# A nanobody against a bacterial DUF2958 protein

The starting design is a 122-residue nanobody (VHH) that meets its target, a bacterial DUF2958 domain-containing protein, mainly through its CDR2 and CDR3 loops.

Target sequence: MDEIAQTPMPLLTSNQREQLLANGRQPGRDHVPVVKFFNPVGIGTWLATELDADNDTCFGLADLGFPEIGSFSLEELASLSLPFGMHIERDILFTAVYPLSAYAEAAHEAGSITTAIRILSNAARLGARRGPDAFPPLAETRNPIGTHRANAPPSSASSA

Starting design: AVQLQASGGGFVQPGGSLRLSCAASGFTVRDADMNWFRQAPGKEREFVSEIIGGRGWTYYADSVKGRFTISRDNSKNTVYLQMNSLRAEDTATYYCAKKGLISALTGATYYWGQGTQVTVSS

The predicted pose of the binder on its target:
């Protein structure tokens, strides 16, 4: 049996990985989120739209109490040990219908990705009862608002 | 090692302009999420602007939107902040920062450069 057969549970299906990689080759587009991860026993929600060629660095929206756009590591997520043998999970019920920028804006306003998903799912449902032509295009590009500030101390190189 | 050197600060009258530069080494600016922050004396450090690696998306704090423009020159591995229509409240030390990965435990991490002083006074 080869060593690869003992790898941890994957956070992505093969199809999701391919879609994330394809999106990663089209930077500058406001992609629709492909996958949601979450912490089943605490704070943590992630939406991923792109995956770099390293097969580890995702781009998307992360919420650890403060939603923000940026890059995060799949390997870090996969490696987390949570209480009671729990781990970060993929939400198999998640389906995105708007570009990342819409989720980022809603999450910034709501303070939460989970709430933003609920809000946008409701908006899509209400618009859908009028038919697809009653919406603006889901891929409509606009300037994301999800800019964030960090209070972390500077970590610049020391003179010592 | 990641190193960032901000420069271009100075004294300017209200309504004036300055361009800050942030020379980077140890990584490629084109692929990094680069930020400008500022800190006035006695105040907390605040976000000013961000340019997202490869993607080129730019973001601005409401207080500077329309007056400041972040850009980059990949051949010089340098990020710029063009500051127009400067106001007294823009007086601060300006820091260039590289955004690291968002840690699942702590959120966004940053690699900070040395600051450059901008003083706007009549």
């Amino acid at each position: 049996m080869d060593e690869i057969a003992q790898t941890p549970m994957p956070l992505l299906t093969s199809n999701q990985r391919e879609q994330l990689l394809a999106n990663g080759r089209q930077p500058g587009r406001d992609h629709v989120p492909v996958v949601k991860f979450f912490n089943p026993v605490g704070i943590g929600t992630w939406l991923a739209t792109e995956l770099d060629a390293d097969n580890d660095t995702c781009f998307g929206l992360a919420d650890l109490g403060f939603p923000e756009i940026g890059s995060f590591s799949l390997e870090e997520l996969a490696s987390l040990s949570l209480p009671f043998g729990m781990h970060i999970e993929r939400d198999i019920l998640f389906t995105a219908v708007y570009p990342l920028s819409a989720y980022a804006e809603a999450a910034h306003e709501a303070g939460s990705i989970t709430t933003a998903i609920r809000i946008l799912s409701n908006a899509a449902r209400l618009g859908a009862r009028r038919g697809p032509d009653a919406f603006p295009p889901l891929a409509e590009t606009r300037n994301p608002i999800g800019t964030h500030r960090a209070n972390a101390p500077p970590s610049s190189a020391s003179s010592a | 090692a990641v190193q960032l050197q901000a420069s271009g600060g100075g004294f300017v009258q209200p309504g004036g302009s300055l361009r800050l530069s942030c020379a980077a080494s140890g990584f490629t600016v084109r692929d990094a999420d680069m930020n400008w922050f500022r800190q006035a004396p006695g105040k907390e450090r605040e976000f000013v602007s961000e340019i997202i690696g490869g993607r080129g998306w730019t973001y601005y704090a409401d207080s500077v939107k329309g007056r400041f423009t972040i850009s980059r020159d990949n051949s010089k591995n340098t990020v710029y902040l063009q500051m127009n229509s400067l106001r007294a409240e823009d007086t601060a030390t300006y820091y260039c920062a590289k955004k690291g990965l968002i840690s699942a435990l702590t959120g966004a991490t940053y690699y900070w450069g040395q600051g450059t002083q901008v003083t706007v006074s009549s």

Numbering is sequential along each chain rather than by an antibody scheme. Residues belong to the binder unless labelled as the target's.

In CDR2, Ile52, Arg55 and Trp57 gather around target Phe59. CDR3 follows the target strand from Glu68 to Ser71, then reaches target Glu76 and Leu80. The framework touches the target's C-terminal stretch.

All structures and binding changes here come from a predictive model, and none is measured in the lab. Each trial mutates the best design so far, called the reference, which changes only when a variant ranks above it.

## CDR3 and CDR2 along the target's strands

Trial 1 puts arginine in place of Leu101, which rests on target Ser71, and proline in place of Leu105, which rests on target Leu80. Predicted affinity stands above that of the start, and this variant becomes the reference. Arg101 forms a salt bridge with target Asp56, hydrogen-bonds to target Thr57 and lies against target Phe72 and Ser73. Pro105 only grazes the surface, so the arginine's contacts are a plausible explanation, though the two mutations are not separated.

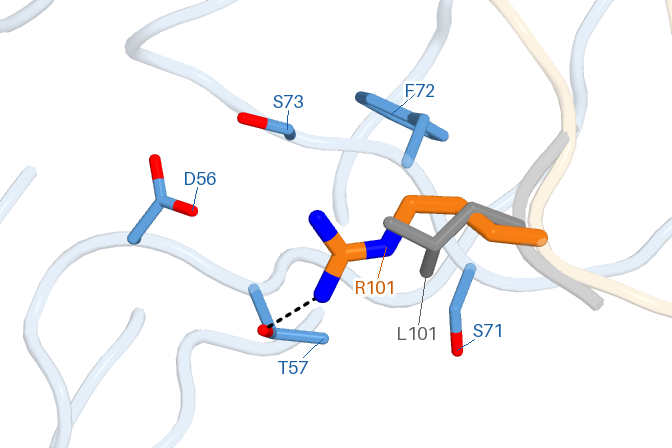
Arginine (orange) in place of Leu101 (gray), with target residues including Asp56, Thr57 and Phe72 in blue. Each close-up shows one of several predicted models, with close polar atoms joined by dashes; only those that persist from model to model count as bonds in the text.

Trial 2 puts glycine in place of both Tyr59 and Lys99. The tyrosine touches target Ile69 and Ile145, while the lysine pairs with target Glu68 and hydrogen-bonds to the backbone of target Ile69. The prediction is that binding is sharply down. Neither glycine holds a steady contact, and added backbone flexibility may compound the loss of both side chains.

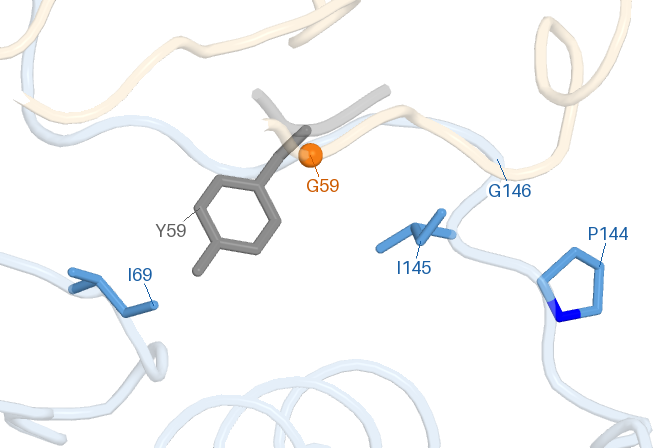
Glycine in place of Tyr59, with target Ile69, Pro144 and Ile145.

Trial 3 puts glutamate in place of Trp57, isoleucine in place of Tyr59 and leucine in place of Ile102. Trp57 covers target Asp30, Phe59 and Leu100, Tyr59 meets target Ile69 and Ile145, and Ile102 sits against target Ala62, Glu68 and Gly70. Set against the reference, the variant is predicted to be a far weaker binder. It cannot be placed with confidence, so contacts offer no explanation, although repulsion between Glu57 and target Asp30 is conceivable.

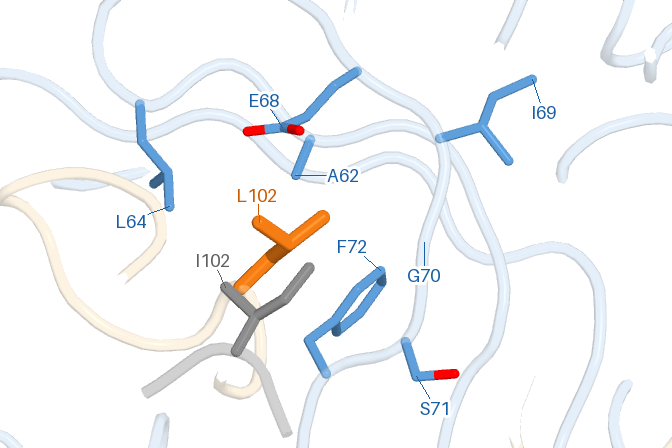
Leucine in place of Ile102, with target Ala62, Glu68 and Gly70.

Trial 4 puts glutamine in place of Arg55 and proline in place of Tyr111. Arg55 forms a salt bridge with target Glu50, hydrogen-bonds to the backbone of target Pro27 and leans on target Phe59, whereas Tyr111 has no lasting contact. Per the model, the pair probably lowers affinity a great deal. Gln55 reaches target Glu50 with only a neutral hydrogen bond, and Ala104 lets go of target Glu76. Either the missing charge or a proline distorting the base of CDR3 could be responsible.

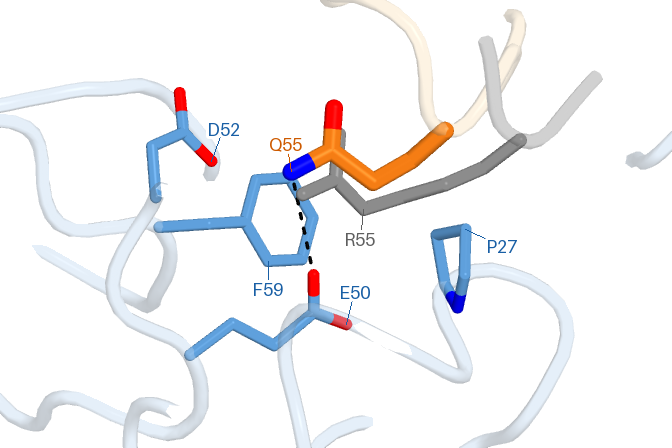
Glutamine in place of Arg55, with target Pro27, Glu50 and Phe59.

Trial 5 puts valine in place of Ile52, histidine in place of Thr58 and leucine in place of Ile102. Ile52 contacts target Phe59 and Ile69, Thr58 brushes target Pro144, and Ile102 adds a backbone hydrogen bond with target Ser71 to its packing. Applied to the reference, the set is computed to be roughly binding-neutral and is not kept. Val52 and Leu102 preserve the old contacts, Leu102 also reaches target Trp46 and Leu64, and His58 stays peripheral. Similar aliphatic side chains seem acceptable, which points to positions 57 and 59 for the loss in trial 3.

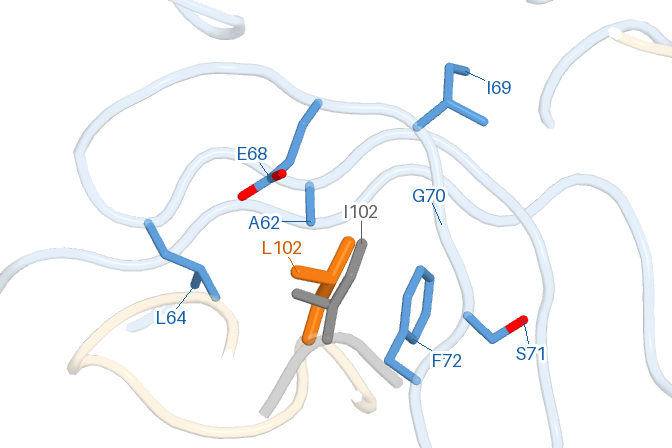
Leucine in place of Ile102, with target Ala62, Leu64 and Ser71.

## Around target Phe59 and Glu68

Trial 6 puts methionine in place of both the binder's Glu50, which skims target Ile69, and Trp57, which spans target Asp30, Phe59 and Leu100. In the model, this yields a looser binder. Neither methionine finds a stable partner, perhaps because a thin, flexible chain cannot stand in for the broad indole ring at position 57.

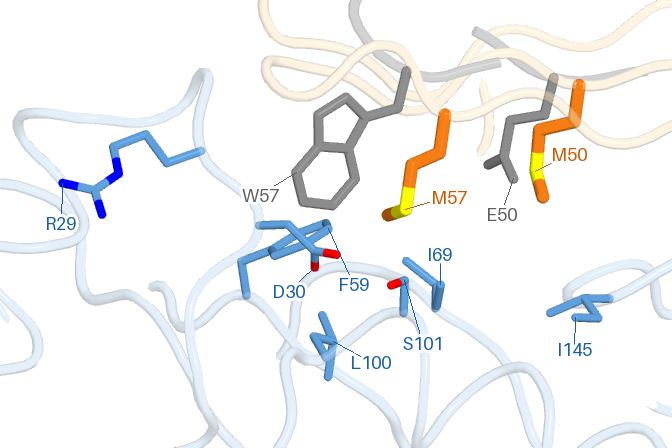
Methionine in place of Trp57 and Glu50, with target Asp30, Phe59 and Ile69.

Trial 7 puts phenylalanine in place of Asp33 in CDR1, alanine in place of Gly53 and proline in place of Ala108. Asp33 hardly reaches target Ile69 and Gly70, Gly53 has no steady contact, and the Ala108 backbone hydrogen-bonds to target Glu68. Modelled affinity stands above that of the reference, and all three mutations are carried forward. Phe33 lies across target Phe59, Ile69 and Gly70, Pro108 rests on target Glu68, and Ala53 stays clear. A ring probably suits this nonpolar patch better than a carboxylate, and proline may also stiffen CDR3.

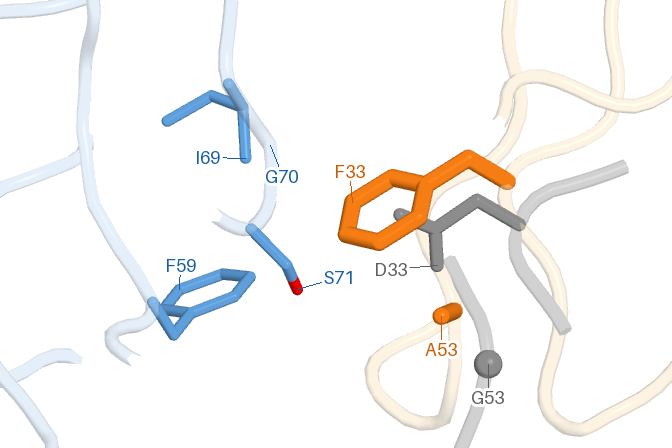
Phenylalanine in place of Asp33 and alanine in place of Gly53, with target Phe59, Ile69 and Gly70.

Trial 8 puts glutamine in place of Arg55, the partner of target Glu50, and lysine in place of Trp57, which lies on target Asp30 and Phe59. The model's call is that binding is down. Gln55 moves to target Gly28 and Asp30, while Lys57 forms a salt bridge with target Glu105. Positions 52, 55 and 57 all leave target Phe59, and the new charge pair apparently does not compensate.

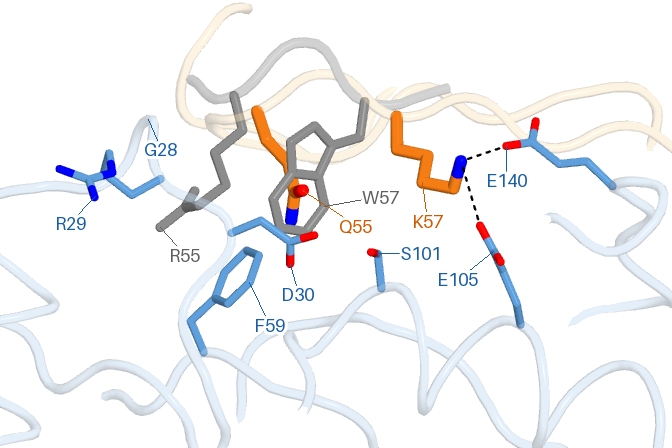
Glutamine in place of Arg55 and lysine in place of Trp57, with target Asp30, Phe59 and Glu105.

Trial 9 puts methionine in place of Pro108, which touches target Glu68, and phenylalanine in place of Tyr111, which has no regular partner. Next to the reference, this variant is expected to be a weaker binder. Met108 still meets target Glu68 and Phe111 brushes target Ala157, but Phe33 loses target Ile69. A less rigid CDR3 might account for that slip.

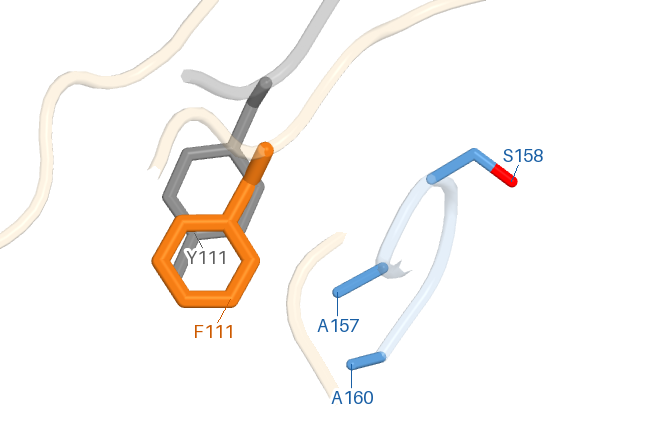
Phenylalanine in place of Tyr111, with target Ala157, Ser158 and Ala160.

## The side chains facing target Ile69

Trial 10 puts glutamine in place of Phe33, which covers target Phe59, Ile69 and Gly70, and proline in place of Ala104, whose backbone hydrogen-bonds to target Glu76. According to the model, the pair probably leaves affinity about the same, and the reference stays. Gln33 hydrogen-bonds to the backbone of target Ile69, while Pro104 nestles among target Trp46, Leu64, Leu77 and Leu80. Both may be tolerated, or a gain at one site may hide a loss at the other.

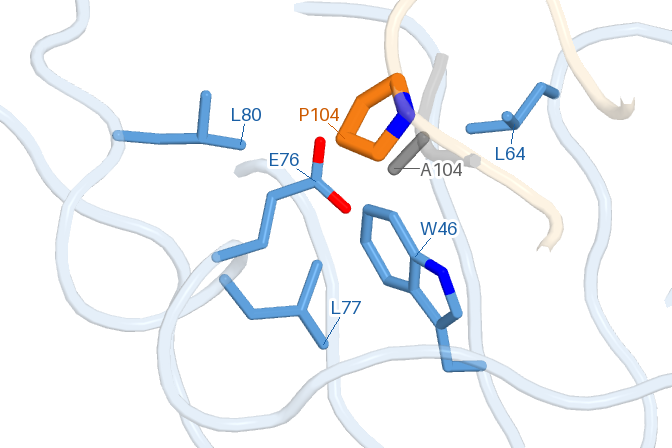
Proline in place of Ala104, with target Trp46, Leu64, Leu77 and Leu80.

Trial 11 puts histidine in place of Phe33 and methionine in place of Tyr59, replacing two rings that touch target Ile69. Applied to the reference, these mutations are predicted to disfavor binding. His33 keeps target Phe59 and hydrogen-bonds to target Ser71, but Met59 only grazes target Ile69. Poorer coverage of that isoleucine is a likely cost.

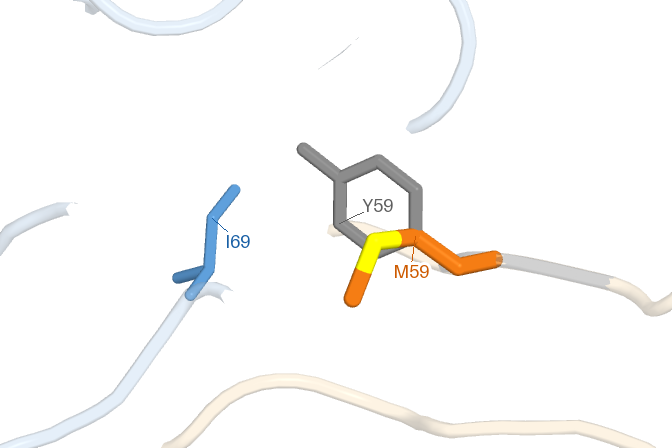
Methionine in place of Tyr59 near target Ile69, with the old binder laid onto the new pose.

Trial 12 puts lysine in place of Tyr59, which rests on target Ile69, and leucine in place of Gly107, which skims target Leu64. The computed result is a looser binder. Lys59 leaves the isoleucine for a faint contact with target His108, and Leu107 gains no real packing. As with glycine, isoleucine and methionine at position 59, the aromatic ring seems to be missed.

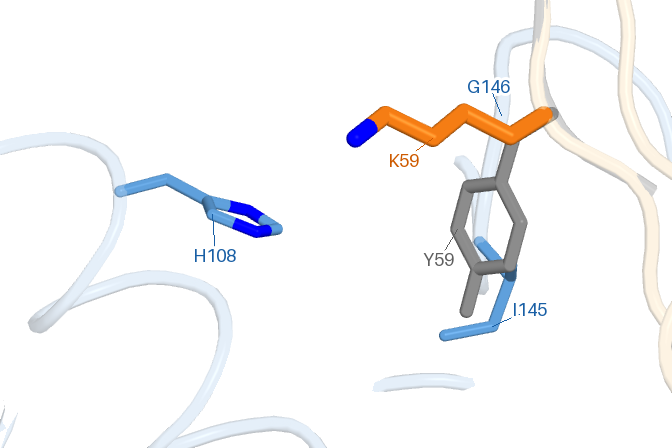
Lysine in place of Tyr59 near target His108 and Ile145, with the old binder laid onto the new pose.

## CDR3 near target Asp56 and Ser71

Trial 13 puts arginine in place of Trp57, which covers target Asp30 and Phe59, and histidine in place of Arg101, which engages target Asp56, Thr57, Phe72 and Ser73. Predicted affinity stands far below that of the reference. Arg57 scarcely reaches target Arg29 and Asp30, and His101 retains only target Thr57. Thinning the contacts of two loops at once may explain the size of the drop.

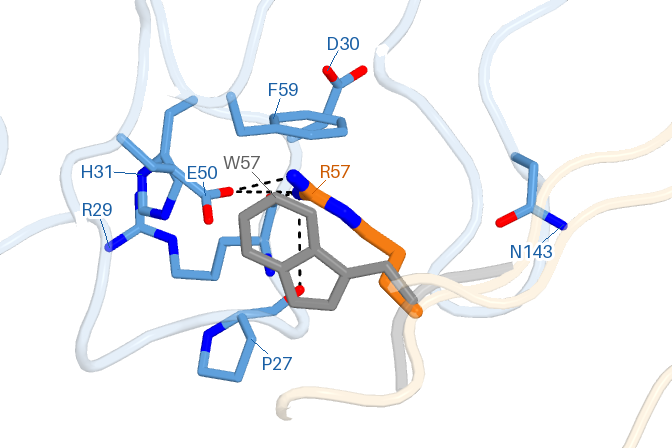
Arginine in place of Trp57 near target Arg29, Asp30 and Phe59, with the old binder laid onto the new pose.

Trial 14 puts aspartate in place of Phe33, which lies over the patch around target Ile69, and glutamate in place of Arg101, the partner of target Asp56. Here the forecast is that binding is down. Asp33 makes only marginal contact, and Glu101 settles on target Ser71 and Phe72. Lost packing and extra negative charge against an acidic surface could both contribute.

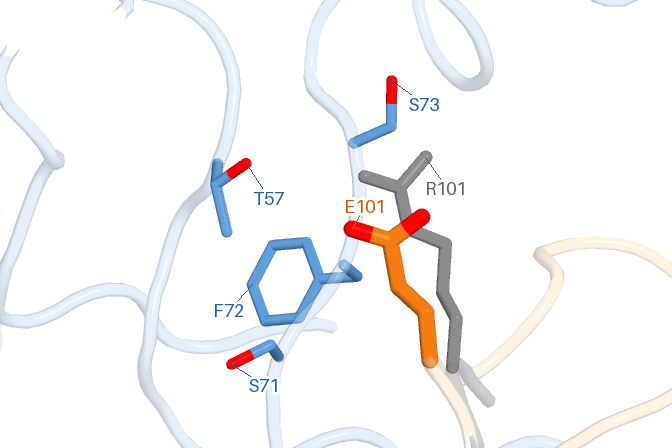
Glutamate in place of Arg101 near target Ser71 and Phe72, with the old binder laid onto the new pose.

Trial 15 puts leucine in place of Arg101, again paired with target Asp56, and methionine in place of Pro105, which just reaches target Leu80. Compared with the reference, the variant is modelled as a stronger binder, and it becomes the new reference. Leu101 rests on target Ser71 and Met105 packs against target Leu80, although Trp57 loses target Phe59. The salt bridge therefore appears dispensable, possibly because methionine's long nonpolar chain more than makes up for it.

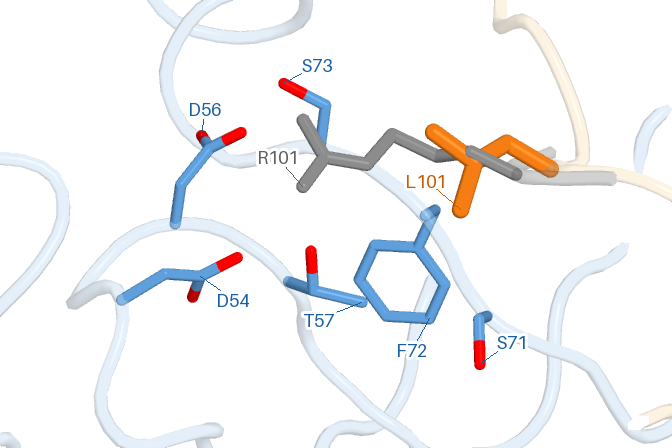
Leucine in place of Arg101, with target Asp56, Thr57 and Ser71.

## The nonpolar patch and its acidic neighbors

Trial 16 puts aspartate in place of Phe33, which spans target Phe59, Ile69 and Gly70, and alanine in place of Pro108, which lies on target Glu68. Together they are expected to yield a looser binder. Both new residues make only glancing contacts, and Ala104 loses its packing with target Trp46. Since Ala53 is still present, the benefit in trial 7 probably involves Phe33, Pro108 or both.

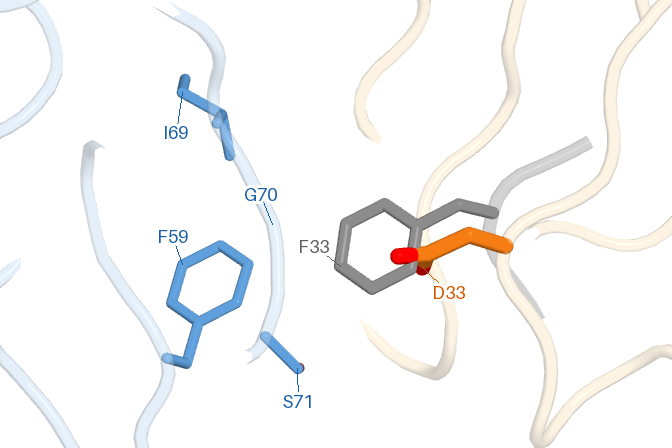
Aspartate in place of Phe33, with target Phe59, Ile69, Gly70 and Ser71.

Trial 17 puts leucine in place of Trp57, now against target Asp30 and Ile69, and glycine in place of Ser103, which hydrogen-bonds to target Glu76. Computed affinity falls far below that of the reference. No reliable placement emerges, so we can only suspect the loss of the large ring, the hydroxyl or both.

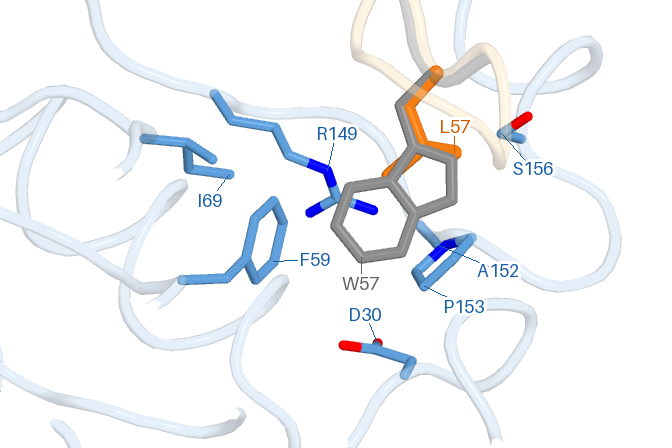
Leucine in place of Trp57 near target Asp30, Phe59 and Ile69, with the variant laid onto the earlier design's pose.

Trial 18 puts leucine in place of Phe33, tyrosine in place of the binder's Glu50 and arginine in place of Tyr110. Phe33 covers target Phe59, Ile69 and Gly70, while the other two brush target Thr147 and Glu68, respectively. Per the model, the set probably lowers affinity greatly. Arg110 gains a salt bridge with target Glu68, but Leu33 and Tyr50 merely skim target Ile69, and Ile52 and Trp57 come away from it. Again, a new charge pair seems a poor trade for central packing.

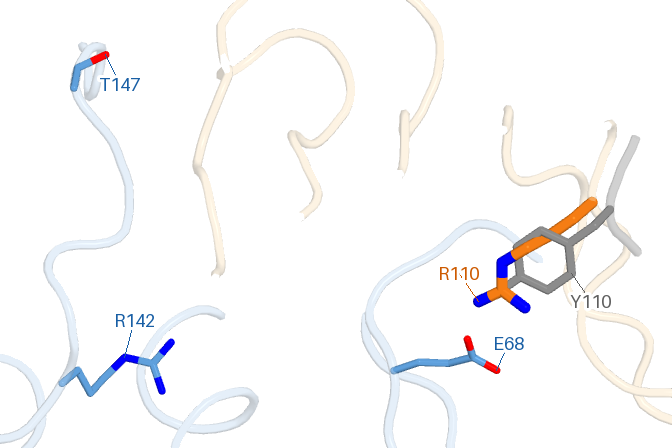
Arginine in place of Tyr110, with target Glu68, Arg142 and Thr147.

## The whole interface

The best design is the variant from trial 15, with a confidently modelled interface and predicted binding far above the start. It carries phenylalanine in place of Asp33, alanine in place of Gly53, methionine in place of Leu105 and proline in place of Ala108.

Final design: AVQLQASGGGFVQPGGSLRLSCAASGFTVRDAFMNWFRQAPGKEREFVSEIIAGRGWTYYADSVKGRFTISRDNSKNTVYLQMNSLRAEDTATYYCAKKGLISAMTGPTYYWGQGTQVTVSS

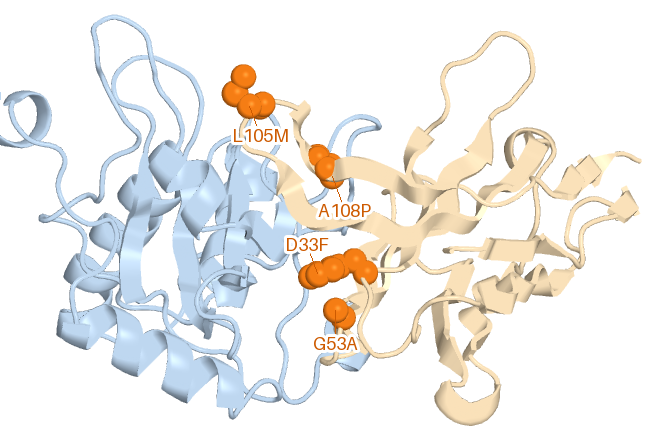
The final complex, with the target pale blue, the binder pale orange and side chains that differ from the start as orange spheres.

Because every trial combines mutations, preferences at single positions remain inferences. The predictions favor covering target Phe59 and Ile69 with aromatic Phe33, Trp57 and Tyr59, supported by an aliphatic residue at position 52. Around this patch, they favor partners for the target's acids: Arg55 for target Glu50, Lys99 for target Glu68 and Ser103 for target Glu76.

Along CDR3, they favor isoleucine or leucine at position 102 with its backbone bonded to target Ser71, Leu101 combined with Met105 reaching target Leu80, and proline at position 108. They argue against acidic residues at positions 33, 57 and 101, against reducing contact side chains to glycine, and against giving up the central rings, even in exchange for a new salt bridge.